Scientist: The target is a bacterial HEPN domain protein, or possibly one domain of it, and the binder is a 66-residue minibinder.

Target: MRHSRELADVLLRKAEQDEFALDKLIPDPNSPDEIIGFHAQQAIEKMLKAVLASAAVRYRYTHDLVELLDLLRKNSIACPKELEDVTALTPFAAILRYEDEVVQTERPLDRLWARACVRRVRVWAVSAMREKRTD

Starting binder: SFRPSPKLKAMIEEERALKRRFFAVAKQNSPGNRRIPWGVLFELQRQAFAVEDQIVAELEEELRNS

Predicted complex (target, then binder):
């Protein structure tokens, strides 16, 4: 597969779109926490998949951030333990499957924490993918 | 270089249109009126996510099959 870098780049660009949505929605107190949590989860999922793709590691269709982090570790990709907190965002992936998902019925989302999680994963993912480039 | 199939191109165009509509609706929020029609925003997000998910899956397939 000579296109692993292309897939990784696409995933990072789509993660940027989720980050842009976060930055527009977080300051508005009327924005639903469910949509904010969804975009945070999606950004992180795409960033983890981008790192896996850049290393030519196959992943299955999943929204489970625990599974993706485990796959990174299984393939000896250095992933800081501080990133494990982001797995609390996994339930937000279900919000847009439009079934009786319960994520929106619990406690308020810590919006600053969610944004910080996304930032930490981006910083790590960019560094991890830079080490895989031929330049 | 990767060249997306016509199917993949159509899905990409559909996703872009849905996201454009989402941000246009979200921009209607004004300082003096903070009611956003969240049902409409949820539906647009749900549709865009479903298409995006299919795009990523199709892209993975097409890139794997070189």

What is the site like?

Colleague: It is a mostly helical surface. Target Leu7, Leu11, Phe20, Ile35 and Phe38 offer nonpolar patches among charged residues such as Lys14, Asp18 and Lys46, with a loop around Asp28 to Pro32. The binder meets it with two helices and their connecting loop. All structures and outcomes here are computed, not measured. Each step is compared with the reference, the best design so far.

Scientist: Does E15K/F42L/R46E/R64K favour binding or disfavour it?

Colleague: It strongly disfavours it, by prediction, and no reliable pose emerges. Binder Glu15, in the first helix, pairs with target Lys14, so a lysine there could repel. Binder Phe42, in the second, covers target Pro32 and Ile35, where leucine offers less surface. With four substitutions, neither can be singled out.

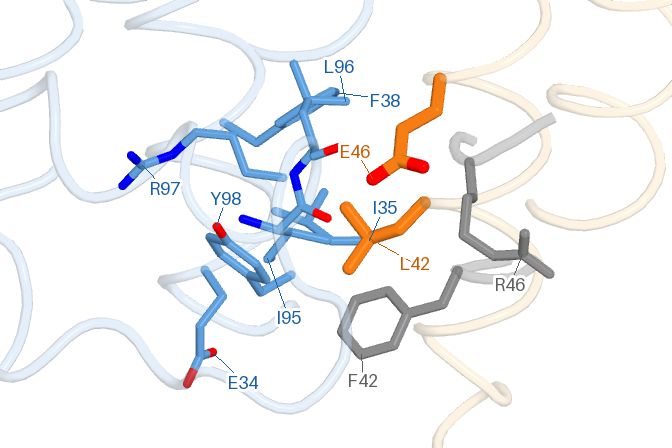
F42L and R46E near target Ile35, Phe38 and Leu96, with old side chains gray, new ones orange and target residues blue. Only one of the repeated predictions is pictured each time, with dashes for its possible hydrogen bonds; some don't hold up in repeat predictions, and the text doesn't count them.

Scientist: True or false: N29S/E52M/E60A/R64Y would boost affinity.

Colleague: False; predicted affinity goes down, and the pose is uncertain. In the binder's second helix, Glu52 forms salt bridges with target Lys14 and Lys46, and Glu60 hydrogen-bonds to target Tyr59. Methionine and alanine cannot do either job, though the blame may lie elsewhere in the set.

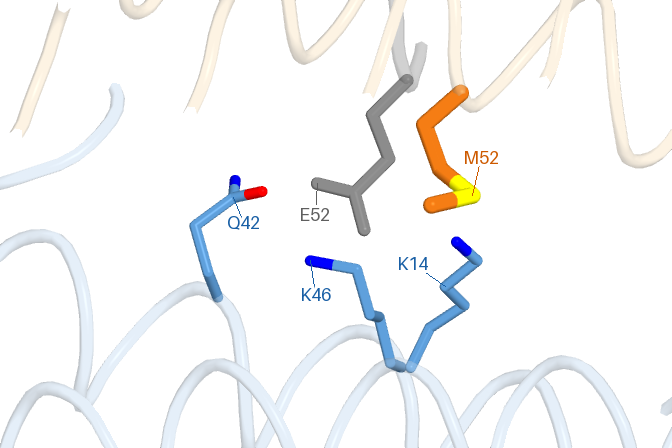
E52M with target Lys14, Gln42 and Lys46.

Scientist: Evaluate S1Q/R46A/E52L/L63M: better binder, worse binder, or equivalent?

Colleague: A worse binder is predicted, with no dependable placement. Binder Ser1 and Arg46 only graze the target, while Leu63 rests on target His3 and Leu7. Losing the charge of binder Glu52 is again a suspect, but it isn't isolated.

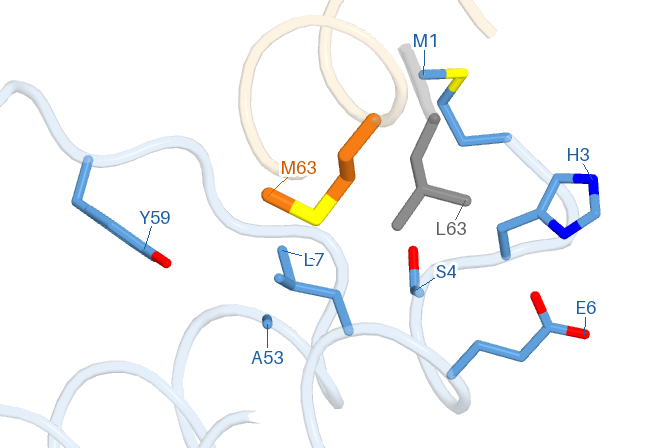
L63M, with the variant laid onto the earlier design's pose, near target His3, Glu6 and Leu7.

Scientist: What consequence does E60L have for binding?

Colleague: Essentially none is predicted, so the reference stays. Leucine keeps the glutamate's contact with target Leu7 but gives up the hydrogen bond to target Tyr59. That bond seems dispensable, or perhaps nonpolar contact makes up for it.

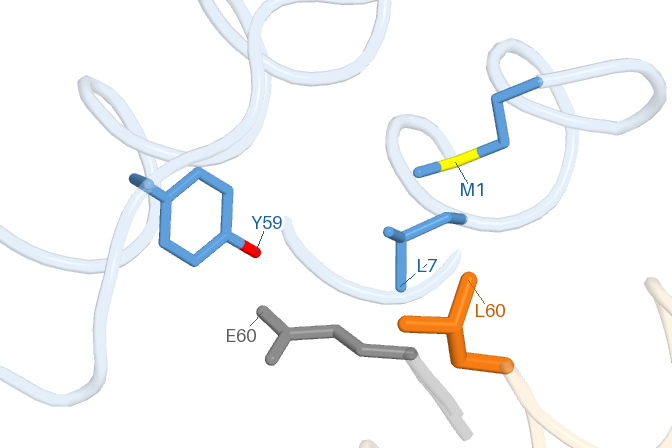
E60L with target Met1, Leu7 and Tyr59.

Scientist: Is E52Y expected to favour binding or disfavour it?

Colleague: To disfavour it, and the model no longer settles on a pose. This time position 52 changes alone. A bulky neutral ring replaces the carboxylate between target Lys14 and Lys46, which suggests that those lysines want an acidic partner.

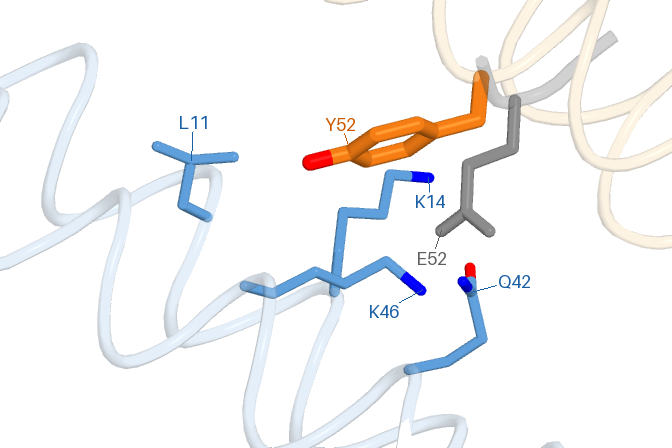
E52Y with target Leu11, Lys14, Gln42 and Lys46.

Scientist: True or false: L63M by itself would raise affinity.

Colleague: True, modelled affinity goes up, and this becomes the reference. Near the end of the binder's second helix, methionine keeps leucine's contacts with target His3 and Leu7 and adds Glu6. Its longer, flexible chain probably fits this surface better. The earlier set containing it evidently concealed a useful substitution.

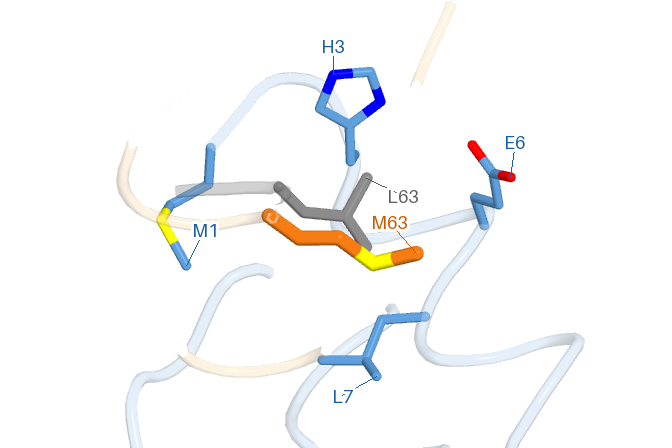
L63M with target Met1, His3, Glu6 and Leu7.

Scientist: Is R34E better, worse or equivalent?

Colleague: Worse, the prediction says. In the current reference, Arg34 in the binder's loop forms a salt bridge with target Asp28. Glutamate loses it and only brushes target Asn30. Reversing the charge plausibly turns attraction to that loop into repulsion.

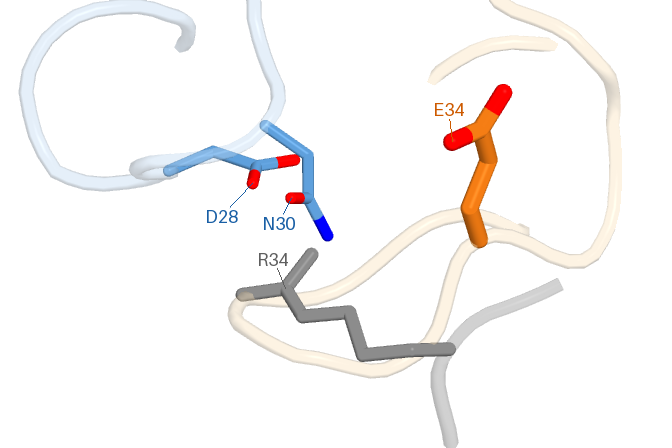
R34E with target Asp28 and Asn30.

Scientist: What does M63K do to binding?

Colleague: Computed binding becomes much weaker, with no trustworthy pose. Lysine is long and flexible like methionine, but it brings a charge to the patch around target His3 and Leu7. I infer that nonpolar character matters here, even with target Glu6 nearby.

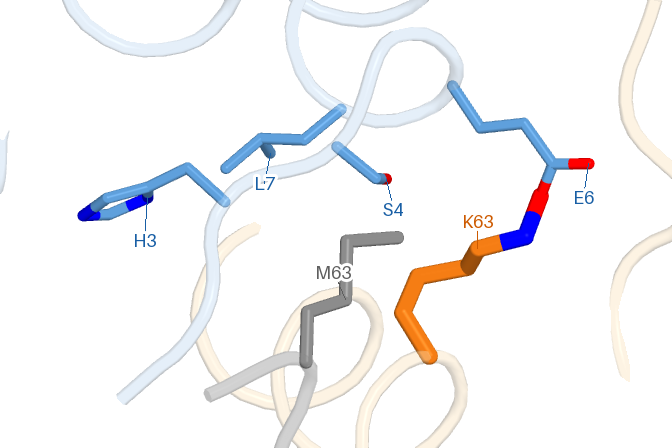
M63K with target His3, Ser4, Glu6 and Leu7.

Scientist: Does N29A favour binding or disfavour it?

Colleague: It favours it greatly in the prediction, and we carry it forward. Asn29, in the binder's loop, has no stable contact, whereas alanine nestles against target Asp28. Binder Phe22, Lys27 and Phe42 also gain contacts, with target Ala21, Phe20 and Glu34 respectively. The smaller side chain may let this whole region sit closer.

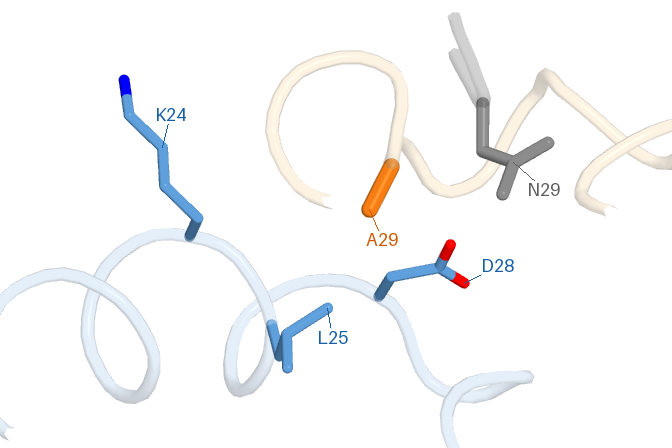
N29A, with the old binder laid onto the new pose, near target Lys24, Leu25 and Asp28.

Scientist: True or false: F22M would boost affinity.

Colleague: False; expected affinity falls sharply. Phe22, in the binder's first helix, lies against target Ala21 and His39, and methionine holds neither. Binder Lys19, Phe23 and Lys27 lose contacts too, so the rigid ring may help seat its neighbours.

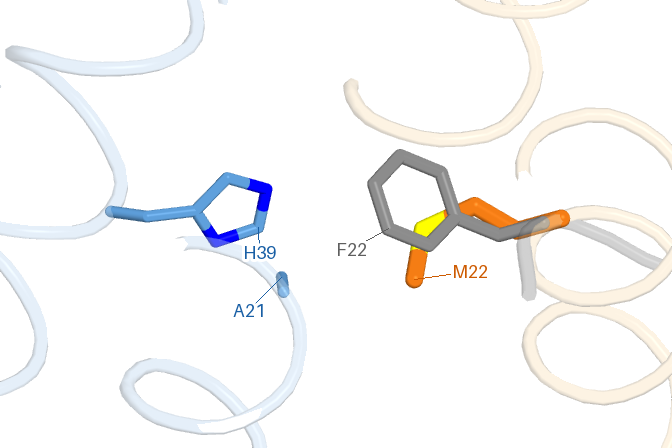
F22M with target Ala21 and His39.

Scientist: How does K27A/Q45A/F49H/V56I compare?

Colleague: It is predicted to be a better binder, and becomes the reference. In the binder's second helix, His49 keeps phenylalanine's contact with target Phe38, touches Gln42 and adds a hydrogen bond to Asp18. Binder Ile56 covers target Leu11 and Lys14, as valine does. The alanines give up contacts: position 27 with target Phe20, and position 45 its hydrogen bond to target His39. A polar ring may suit this partly polar spot, but the gain belongs to the set.

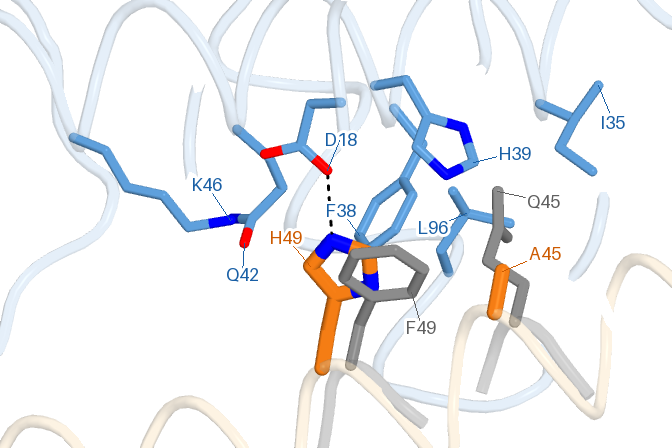
F49H and Q45A with target Asp18, Phe38, His39 and Gln42.

Scientist: What consequence does F22Y/S30G/M63F/R64W have?

Colleague: Predicted binding is about unchanged, so none is kept. Binder Tyr22 hydrogen-bonds to target His39, and Gly30 preserves the backbone bond to target Asp28. Binder Phe63 stays on target Leu7, while Trp64 spreads over target Ala56 to Tyr59. However, binder Pro31 loses its hold on the target loop, and His49 trades target Asp18 for Gln42 as its hydrogen-bond partner. Gains and losses may cancel.

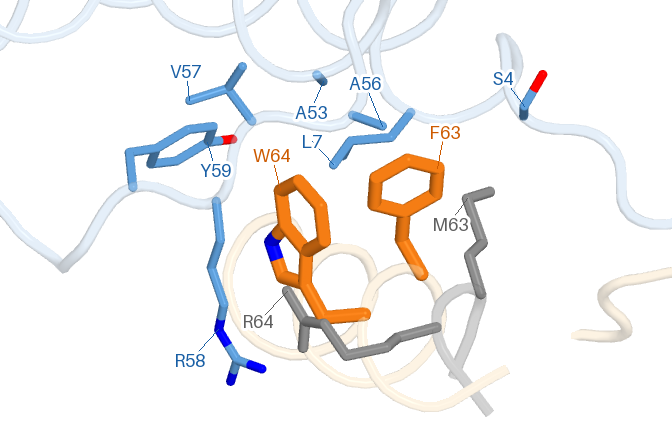
M63F and R64W with target Leu7, Ala53, Val57, Arg58 and Tyr59.

Scientist: Would F23M/P31A/L41M/E52G favour binding or disfavour it?

Colleague: Disfavour it, as modelled. Binder Met23 loses target Phe20, Ala31 loses proline's contacts with target Pro29 and Asn30, and Met41 only skims target Leu25 and Ile35, which leucine covers. Binder Gly52 cannot pair with target Lys46 and may also loosen the helix. Any of these could contribute.

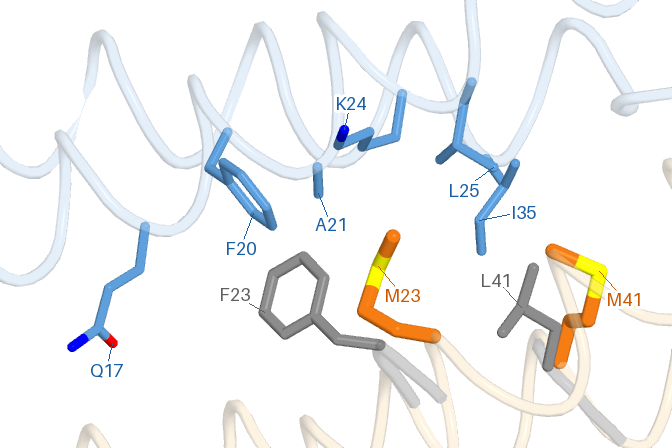
F23M and L41M with target Phe20, Ala21, Lys24, Leu25 and Ile35.

Scientist: True or false: R64F would increase affinity.

Colleague: False; computed affinity stays about level, and we keep arginine. Phenylalanine removes a positive charge near target Arg58, rests on target Val57 and Arg58, and makes a backbone hydrogen bond to the latter. That looks attractive, and the contacts don't explain why it brings no clear gain.

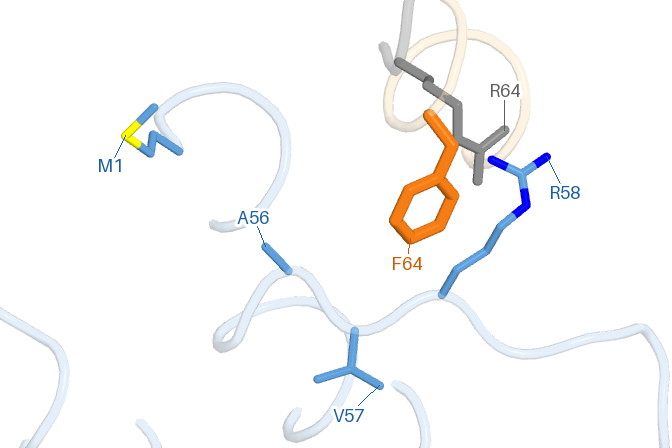
R64F with target Ala56, Val57 and Arg58.

Scientist: Evaluate W38L: better, worse or equivalent?

Colleague: A far worse binder, by prediction. Trp38, early in the binder's second helix, spans target Leu25, Asp28, Asn30, Ser31 and Pro32, and hydrogen-bonds to the Asn30 backbone. Leucine reaches only Pro32, and binder Pro31 also loses its contacts. The target loop appears to need the indole's broad face, its hydrogen-bond donor, or both.

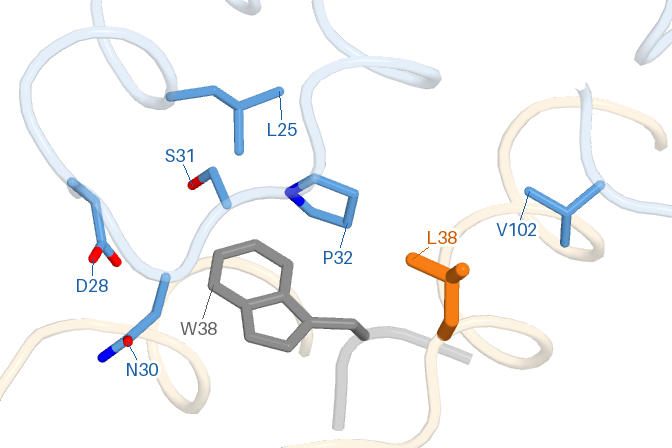
W38L with target Leu25, Asp28, Asn30, Ser31 and Pro32.

Scientist: What is the effect of H49D on binding?

Colleague: Binding is expected to weaken. Aspartate still touches target Phe38 and gains a salt bridge with target Arg97, but loses histidine's hydrogen bond to Asp18 and its contact with Gln42. An acid near target Asp18, with the ring gone, probably costs more than the new bridge returns.

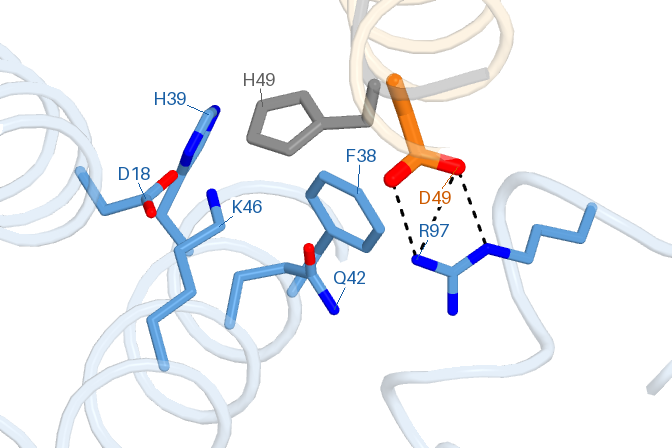
H49D with target Asp18, Phe38, Gln42 and Arg97.

Scientist: Does A29W/E52D/D53T/I56F favour binding or disfavour it?

Colleague: The prediction disfavours it heavily. Binder Trp29 leaves target Asp28 for Asn30, Ser31 and Pro32, and Thr53 loses aspartate's hydrogen bond to target Tyr61. Yet binder Asp52 bridges both target lysines, and Phe56 extends to target Leu7 and Val10. Binder Phe22 and Pro31 lose contacts, so the added bulk may shift the fit, though no single cause is established.

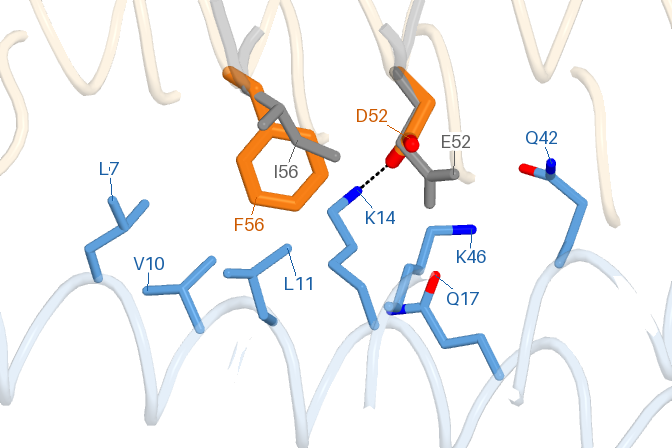
I56F and E52D with target Leu7, Val10, Leu11, Lys14 and Lys46.

Scientist: Which design comes out best overall?

Colleague: The one carrying K27A/N29A/Q45A/F49H/V56I/L63M. It is predicted to bind far better than the start, with a confidently modelled interface.

Final binder: SFRPSPKLKAMIEEERALKRRFFAVAAQASPGNRRIPWGVLFELARQAHAVEDQIIAELEEEMRNS

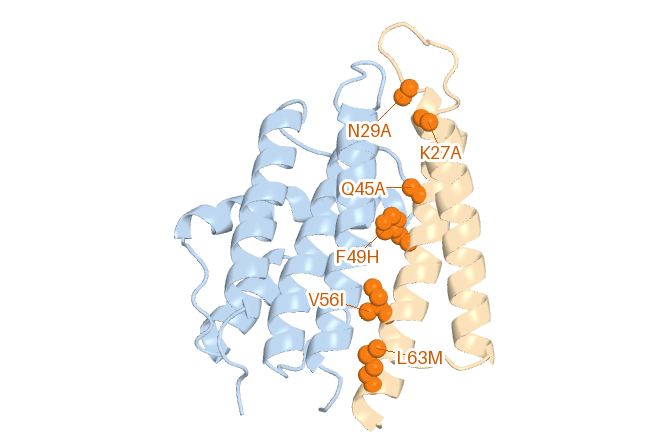
The whole final complex, with the target pale blue, the binder pale orange and side chains that differ from the start as orange spheres.

Scientist: So what does this target want from a binder?

Colleague: The predictions favour tryptophan at binder position 38 against the target loop, a small alanine at 29 beside target Asp28, and an aromatic ring at 22 against target His39. They favour glutamate at 52 by target Lys14 and Lys46, histidine over aspartate at 49 near target Asp18, and methionine at 63 on target His3 and Leu7. Binder Phe23, Pro31, Leu41, Asp53 and Ile56 support the interface, though none is tested alone, while positions 60 and 64 accept nonpolar side chains without clear gain.

They argue against leucine at 38, methionine at 22, tyrosine at 52, lysine at 63, and acids at 34 or 49, where the target has aspartates nearby.